# Mutating a minibinder against a DUF433 domain-containing protein

The target is a DUF433 domain-containing protein.

Target sequence: MVYQHIISTPGILGGKPCIKGTRISVELILETVANGASVADIVREFPQLSTDAVQEAVRYAINALRSERIIDVDIAA

Starting binder: GKSAEELIDEWVREGKRAAREAGAGDQRLVELMLRQVYDDALSEAPQAKSAAELKEAFIELLEAVFRPEVFEVLRRHFRAQ

A model of the two together, with the target as the first chain:
């Protein structure tokens, strides 16, 4: 999959996927969604992002889930 | 010296207060942003030998995630400390 807005760069957040030209990670975008933010809220808070870039970040996570098995995780005591 | 957890908690508390003054009213979002910047600072300044050096990296990286008007208030706040 070729992404228009997402790149991983060594030396930026340890290589985490980020929006091109920014230090805003896909992870941060997803955490804001999990916290209840709409796409409009995110673009208002991060004006360097387009709606398309935010939506691509969500699709990036979907594609990552499709290539990964879900493993039950035991909580260590 | 302060533990890393104590340091980020202090910076989050201070940053949330300052950001609210600048009109960034979503305090949970501000906290997420500040913690991400702290993590970025840790990865960008592995040579930092003191809390002061880490704080400088943190301040410089605030601009990457905060709007200019919020960033300017945060920068002034943290540099006044």
């Amino acid at each position: 999959m070729v992404y228009q807005h997402i790149i991983s760069t060594p030396g930026i957040l340890g290589g985490k996927p980020c929006i091109k030209g920014t230090r805003i990670s896909v992870e941060l975008i997803l955490e804001t969604v999990a916290n209840g933010a709409s796409v409009a809220d995110i673009v208002r808070e991060f004006p360097q992002l387009s709606t398309d870039a935010v939506q691509e970040a969500v699709r990036y996570a979907i594609n990552a889930l499709r290539s990964e098995r879900i493993i039950d995780v035991d909580i260590a005591a | 010296g302060k533990s890393a957890e104590e340091l980020i908690d202090e910076w989050v508390r201070e940053g949330k207060r300052a950001a609210r003054e600048a009109g960034a009213g979503d305090q949970r979002l501000v906290e997420l942003m500040l913690r991400q910047v702290y993590d970025d600072a840790l990865s960008e300044a592995p040579q930092a030998k003191s809390a002061a050096e880490l704080k400088e990296a943190f301040i410089e990286l605030l601009e990457a995630v905060f709007r200019p008007e919020v960033f300017e208030v945060l920068r002034r706040h943290f540099r006044a400390q």

Every structure and binding effect described here is computed, not measured.

## Step 1: D40V/R67W

What happens when the binder trades two charged residues, Asp40 in helix 2 and Arg67 in a loop, for valine and tryptophan?

Result: Predicted binding is much weaker than for the starting design. Asp40 formed a salt bridge with target Arg23, and Arg67 formed one with target Glu45. Neither replacement can pair with a charge, and the mutant finds no reliable binding position. Either mutation, or both, could be responsible.

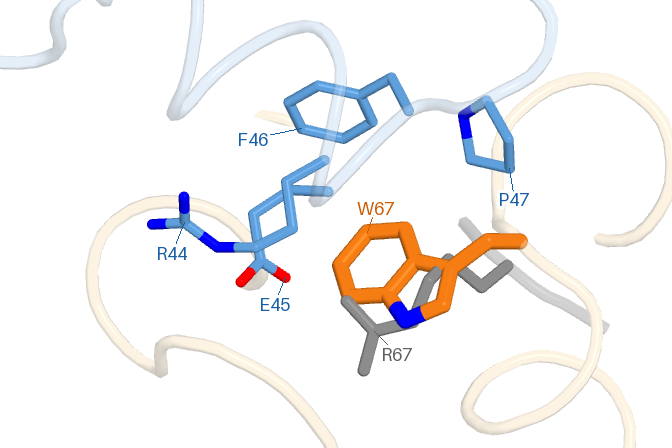
R67W near target Arg44, Glu45, Phe46 and Pro47, with the old side chain gray, the new one orange and the target's residues blue. These views use one predicted model apiece and draw its polar contacts as dashes; a bond that most other predictions lack is treated as absent in the text.

## Step 2: D40Y

How does the binder fare with tyrosine in place of Asp40?

Result: It is predicted to bind more weakly. Aspartate lay against target Leu13 and complemented the positive charge of target Arg23. Tyrosine is bulky and neutral, so the lost pairing is a plausible cause, although the mutant's placement is too uncertain to show it.

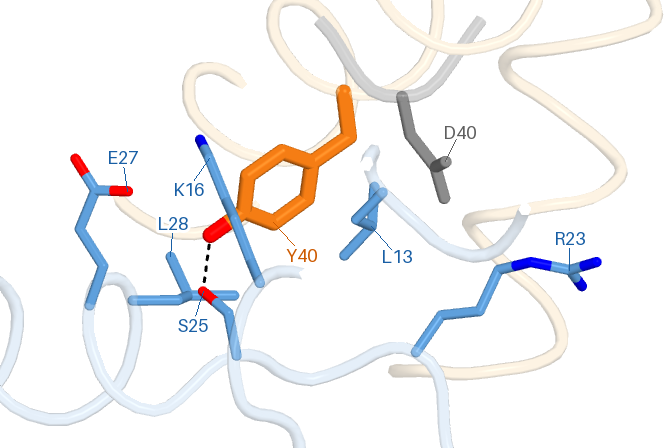
D40Y near target Leu13, Lys16, Arg23 and Ser25.

## Step 3: L61M

What does methionine do in place of the binder's Leu61, in helix 3?

Result: The mutation is predicted to be harmful. Both side chains rest against target Arg23, so the contacts do not explain the difference. Branched leucine may hold its shape better than flexible methionine.

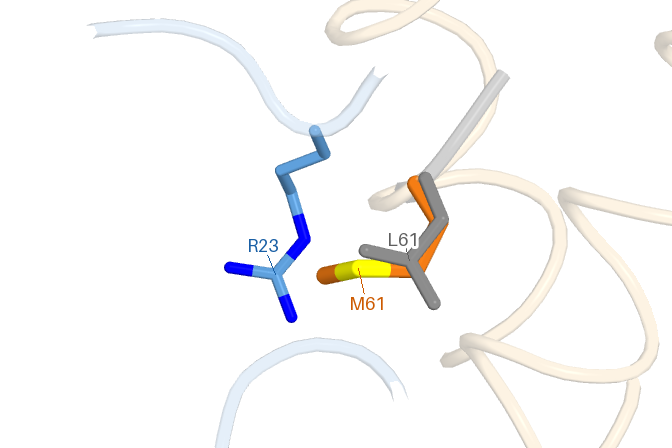
L61M beside target Arg23.

## Step 4: L29F

What if the binder's Leu29, in helix 2, becomes phenylalanine?

Result: Predicted binding is much stronger, and this becomes the best design so far. Leucine touched target Thr32 and Glu45, and phenylalanine also reaches target Ala37. Nearby, the binder's Arg28 gives up its packing against target Asn35 and hydrogen-bonds to the backbone of target Gly36. The backbone of binder Asp26 bonds to target Glu45, though this brings their negative charges close. The broad ring probably fills this patch better and helps seat the neighbouring loop.

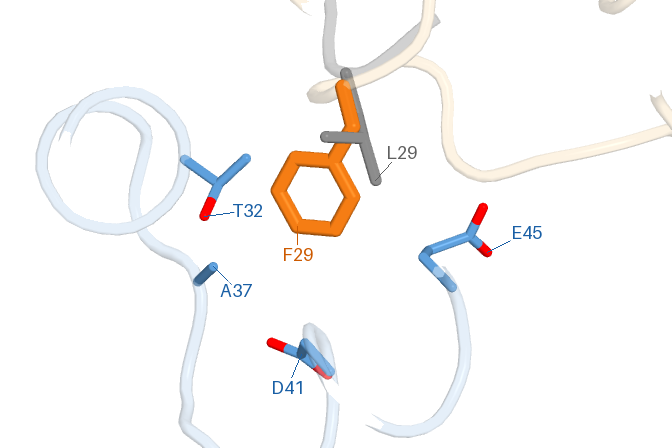
L29F among target Thr32, Ala37, Asp41 and Glu45.

## Step 5: R28H/F29H

How do histidines behave at the binder's loop residue Arg28 and the adjacent Phe29?

Result: This design scores far below the best design so far in predicted binding. His28 contacts target Asn35, but lacks arginine's salt bridge to target Asp41 and its bond to target Gly36. His29 touches target Phe46 but loses Ala37. A smaller, more polar ring may suit this patch poorly, though the two mutations cannot be judged separately.

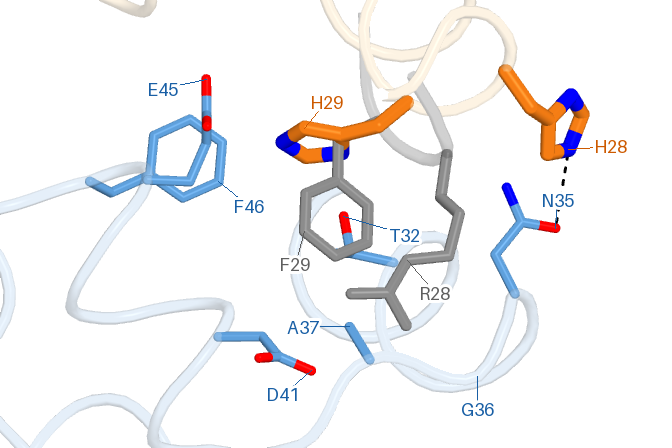
R28H/F29H near target Thr32, Asn35, Gly36, Ala37, Asp41 and Glu45.

## Step 6: A18V/F29L

What comes of placing valine at the binder's Ala18, in helix 1, while returning Phe29 to leucine?

Result: The binder is predicted to bind much more weakly. Position 18 has no lasting contact with the target in either form. Leu29 touches target Phe46 but loses Ala37, and the hydrogen bonds gained in step 4 disappear. Undoing L29F probably explains much of the drop, although valine could also affect the binder's fold.

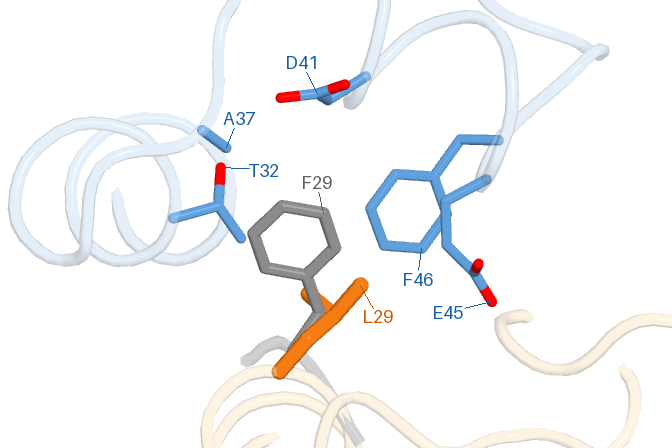
F29L near target Thr32, Ala37, Glu45 and Phe46.

## Step 7: F29L/L32I

And if leucine at position 29 is paired with isoleucine at the binder's Leu32, also in helix 2?

Result: Predicted binding is weaker. Leu29 again misses target Ala37, and the same hydrogen bonds are lost. Leu32 spanned target Glu31, Thr32 and Asn35, whereas isoleucine, which branches closer to the backbone, keeps only Glu31. Both positions cover less of the target, so either may contribute.

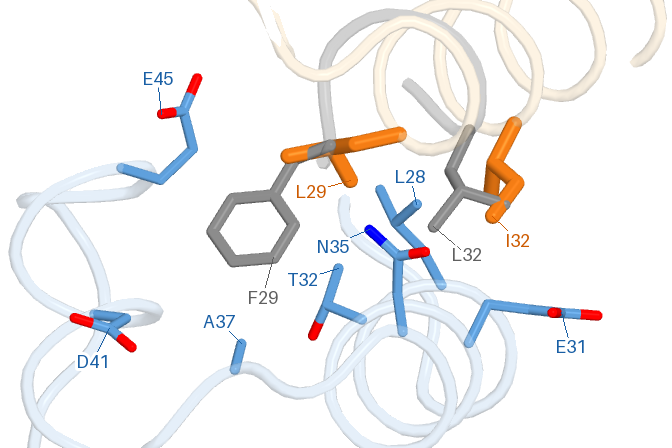
F29L/L32I near target Glu31, Thr32, Asn35, Ala37 and Glu45.

## Step 8: F29A

What is the effect of alanine at the binder's Phe29?

Result: It is predicted to be very harmful, and no dependable complex emerges. A methyl group cannot cover the surface that the ring occupied across target Thr32, Ala37 and Glu45. This suggests that Phe29 anchors the interface.

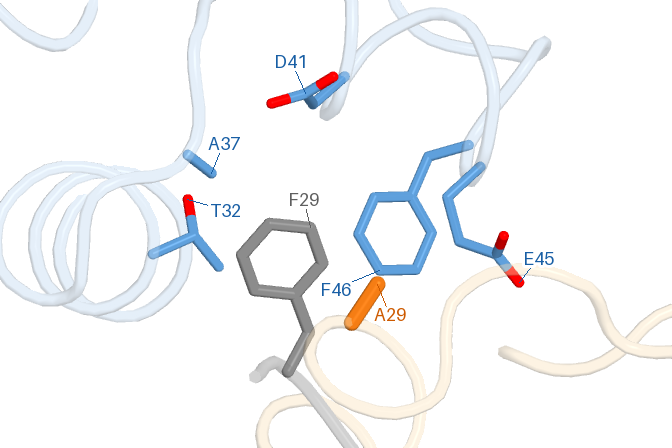
F29A with target Thr32, Ala37, Asp41, Glu45 and Phe46.

## Step 9: D40Y

How does tyrosine at the binder's position 40 fare now that Phe29 is present?

Result: The design is again predicted to bind worse. This time the tyrosine can be placed, lying against target Ile12, Leu13 and Arg23. However, the salt bridge to Arg23 is gone, and the binder's Gln36 loses its hydrogen bonds to the backbone of target Arg23 and Ser25. The added packing apparently does not repay those polar interactions.

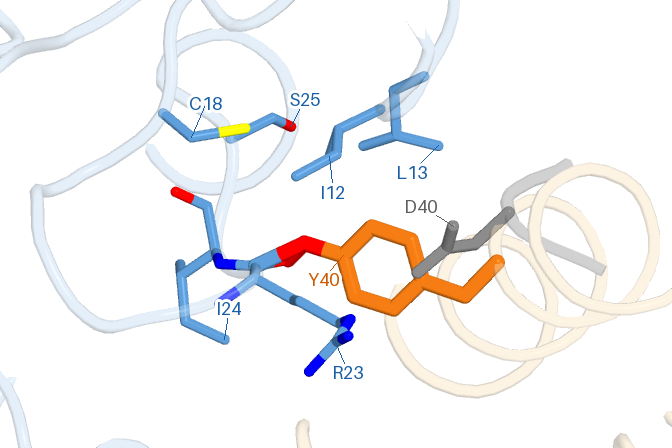
D40Y near target Ile12, Leu13, Arg23 and Ser25.

## Step 10: L32P/Q36N

What happens when the binder's helix 2 takes proline at Leu32 and asparagine at Gln36?

Result: The design is predicted to bind more tightly and becomes the best design so far. Pro32 keeps contact with target Glu31 and Thr32 but lets go of Asn35, which the binder's Arg28 now engages. Binder Phe29 also reaches target Ile42. Asn36 preserves glutamine's packing with target Leu13 and Leu28 and its hydrogen bonds to target Arg23 and Ser25.

Proline often disrupts helices, but is more easily accommodated near their start, as here. The smaller side chains may let the helix settle closer, though neither mutation can be credited alone.

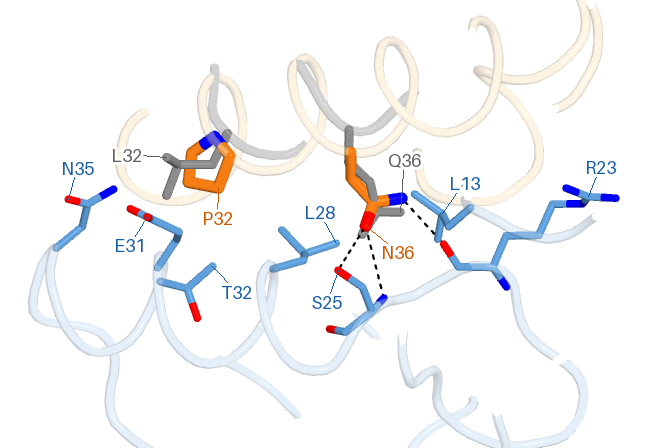
L32P/Q36N near target Leu13, Arg23, Ser25, Leu28, Glu31 and Thr32.

## Step 11: E44W

What follows from changing the binder's Glu44, in helix 2, to tryptophan?

Result: The mutation is predicted to be helpful, and joins L29F/L32P/Q36N in the best design so far. Glutamate formed a salt bridge with target Arg23, while tryptophan makes no persistent target contact. Elsewhere, the binder's Met33 and Arg67 come to rest against target Glu45, and some packing is lost, including that of binder Ser43 with target Leu13. The contacts offer no clear explanation, and the benefit may be indirect.

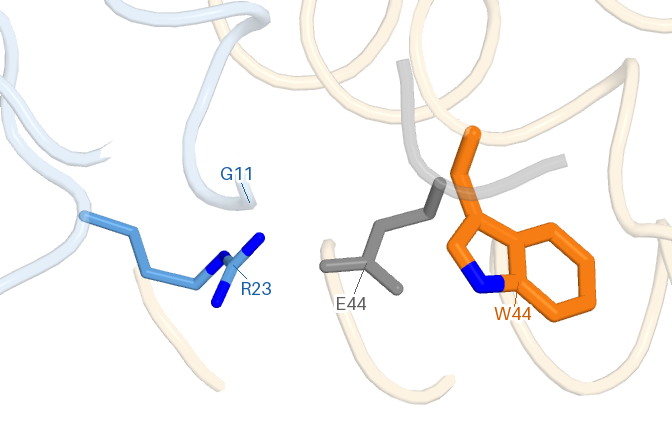
E44W with target Gly11 and Arg23.

## Step 12: L61K

How does lysine compare with the binder's Leu61?

Result: Predicted binding is weaker. Leucine offered a nonpolar surface to target Arg23, whereas lysine brings a positive charge next to another. Repulsion probably contributes, but neutral methionine also fared worse, so leucine's shape may matter too.

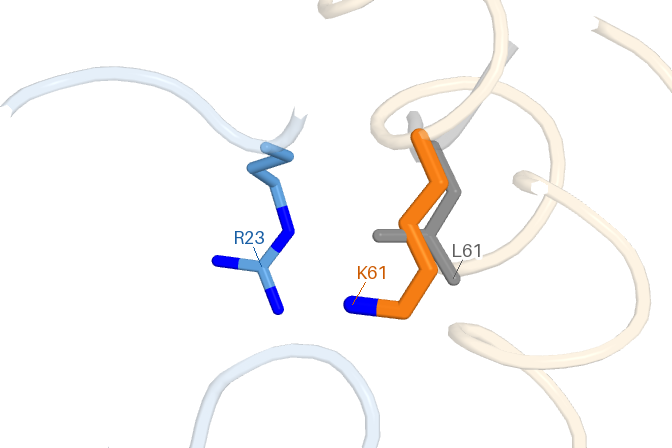
L61K beside target Arg23.

## Step 13: V65R

What if the binder's Val65, in helix 3, becomes arginine?

Result: The binder is predicted to bind far worse. Valine only grazed target Arg23, Ile24 and Phe46, and arginine has no stable target contact. The losses appear in helix 2, where binder Asn36 and Asp40 give up their hydrogen bonds to the backbone of target Ser25 and Leu13, respectively. A long, charged side chain here may disturb how the binder sits.

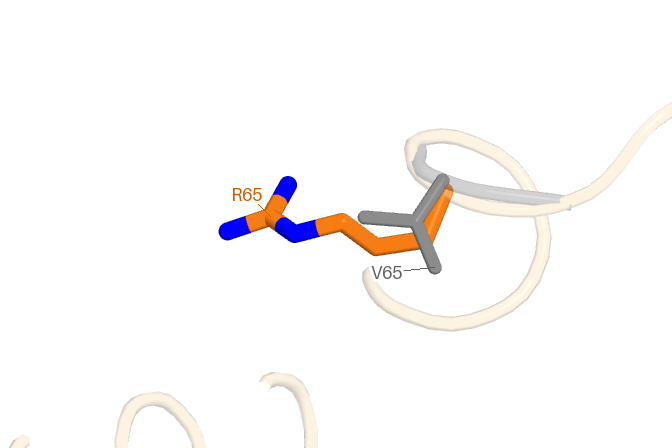
V65R, with the old binder laid onto the new pose and no target residue close enough to be drawn.

## Step 14: R28H/P32L

What is the effect of histidine at the binder's Arg28 together with a return from Pro32 to leucine?

Result: In predicted binding, this pair scores below the best design so far. Arginine engaged target Asn35, Gly36 and Asp41, while histidine merely brushes Asn35. Leu32 touches target Glu31 and Thr32, as proline did. The loop's reduced contact is one possible cause, but removing proline could also alter the helix.

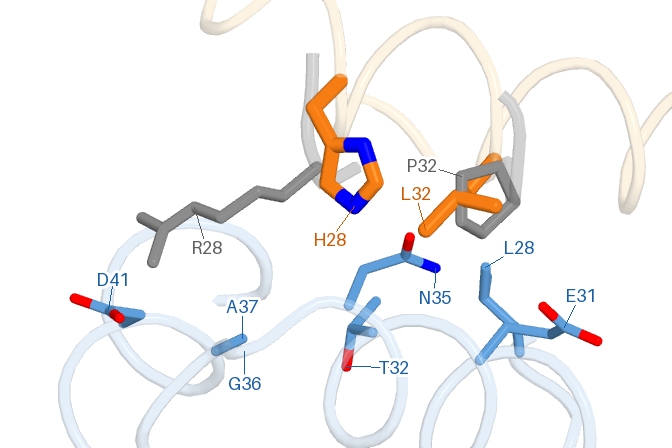
R28H/P32L near target Glu31, Thr32, Asn35, Gly36 and Asp41.

## Step 15: R67I

How does isoleucine serve in place of the binder's loop residue Arg67?

Result: The mutation is predicted to be harmless but brings no clear gain, so Arg67 stays. Isoleucine loses the hydrogen bond to the backbone of target Arg44, keeps contact with target Glu45 and adds target Pro47. Nonpolar packing seems able to stand in for the polar interaction here.

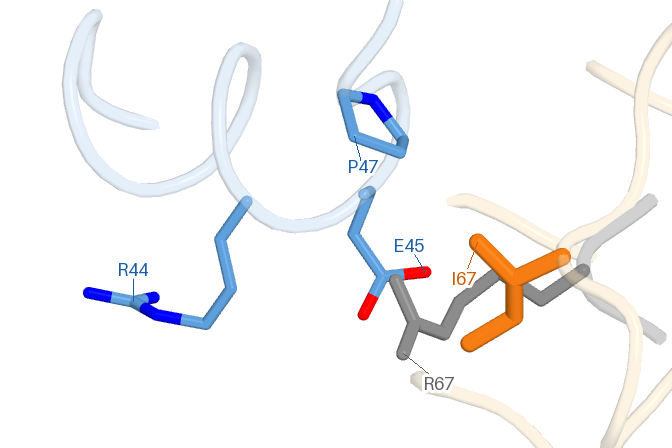
R67I near target Arg44, Glu45 and Pro47.

## Step 16: D39Y/V65E

What happens with tyrosine at the binder's Asp39, in helix 2, and glutamate at its Val65?

Result: Predicted binding is much weaker. Asp39 formed a salt bridge with target Lys16, though it also sat near the like charge of target Glu27. Tyrosine simply leans on Lys16. Glu65 makes only glancing contact with target Leu28, and the binder's Asn36 loses its hydrogen bonds to target Ser25. The resemblance to V65R suggests that charge at position 65 is disruptive, but the lost salt bridge may share the blame.

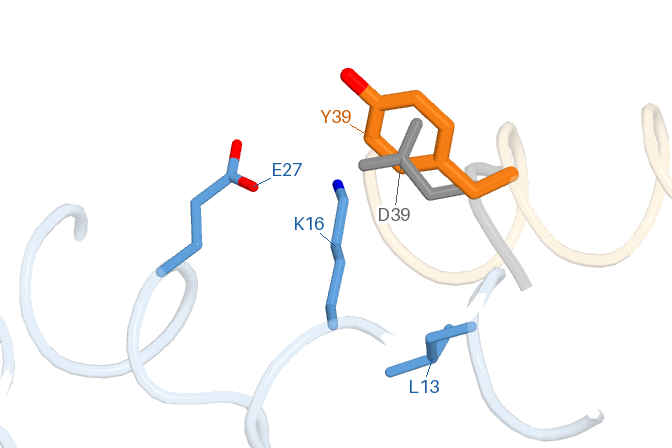
D39Y near target Leu13, Lys16 and Glu27.

## Step 17: R28F

What does phenylalanine do in place of the binder's Arg28?

Result: Predicted binding is about the same, and Arg28 is retained. The salt bridge to target Asp41 and the hydrogen bond to target Gly36 disappear. However, the backbone bond to target Asn35 survives, and the ring lies across target Asn35, Gly36 and Ala37. Covering this surface may therefore matter more than carrying a charge, which would fit histidine's scant contact in step 14.

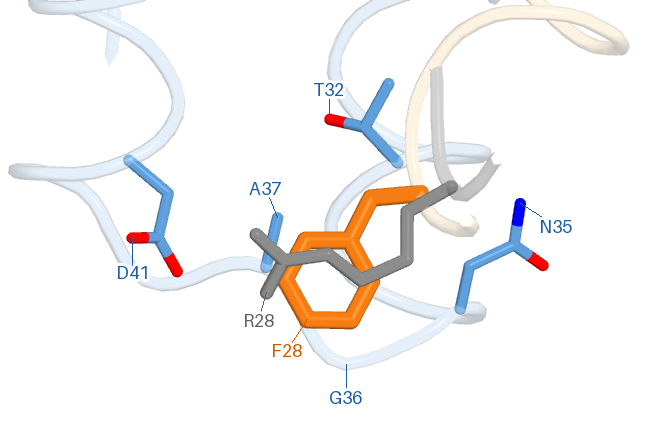
R28F near target Asn35, Gly36, Ala37 and Asp41.

## Step 18: F29I

How does isoleucine compare with the binder's Phe29?

Result: The design is predicted to bind much more weakly. Both side chains touch target Thr32, Ala37, Asp41, Ile42, Glu45 and Phe46. Farther along the helix, binder Asp40 and Ser43 lose their hydrogen bonds to the backbone of target Leu13 and Gly14, respectively. Touching the same residues need not mean fitting equally well, and the flat ring probably positions the helix in a way that isoleucine cannot.

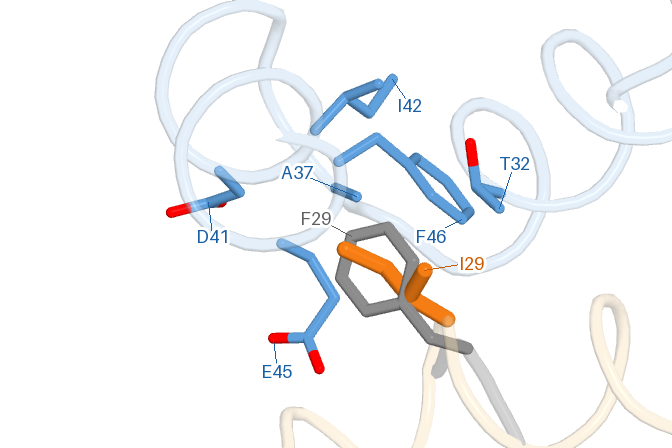
F29I among target Thr32, Ala37, Asp41, Ile42, Glu45 and Phe46.

## The resulting design

The best design overall carries L29F/L32P/Q36N/E44W. It is predicted to bind far better than the starting design, with a confidently modelled interface.

Final sequence: GKSAEELIDEWVREGKRAAREAGAGDQRFVEPMLRNVYDDALSWAPQAKSAAELKEAFIELLEAVFRPEVFEVLRRHFRAQ

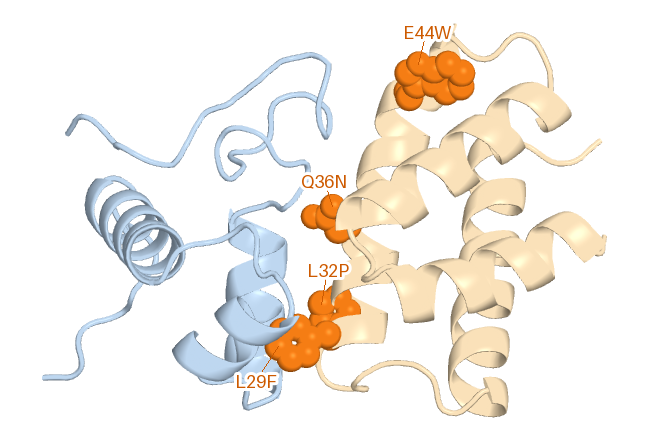
The whole final complex, with the target pale blue, the binder pale orange and the side chains that differ from the start as orange spheres.

## What this target wants from a binder

The predictions favor an interface carried by the binder's helix 2 and anchored by phenylalanine at position 29, in the patch lined by target Thr32, Ala37, Ile42, Glu45 and Phe46. Every design with a smaller or more polar residue there fares worse.

Farther along the helix, they favor polar side chains matched to the target. Binder Asn36 hydrogen-bonds to target Arg23 and Ser25, and is favored together with Pro32. Binder Asp40 pairs with target Arg23, and Asp39 with target Lys16, although Asp39 is never tested alone. In helix 3, the predictions favor keeping nonpolar Leu61 against target Arg23 and compact Val65 nearby.

Not every salt bridge appears necessary. Binder position 28 accepts arginine or phenylalanine, position 67 accepts arginine or isoleucine, and position 44 does better with tryptophan than glutamate, for reasons that remain unclear. The predictions argue against losing the phenylalanine at 29, replacing Asp40 with tyrosine, exchanging Leu61 for methionine or lysine, and introducing charge at 65.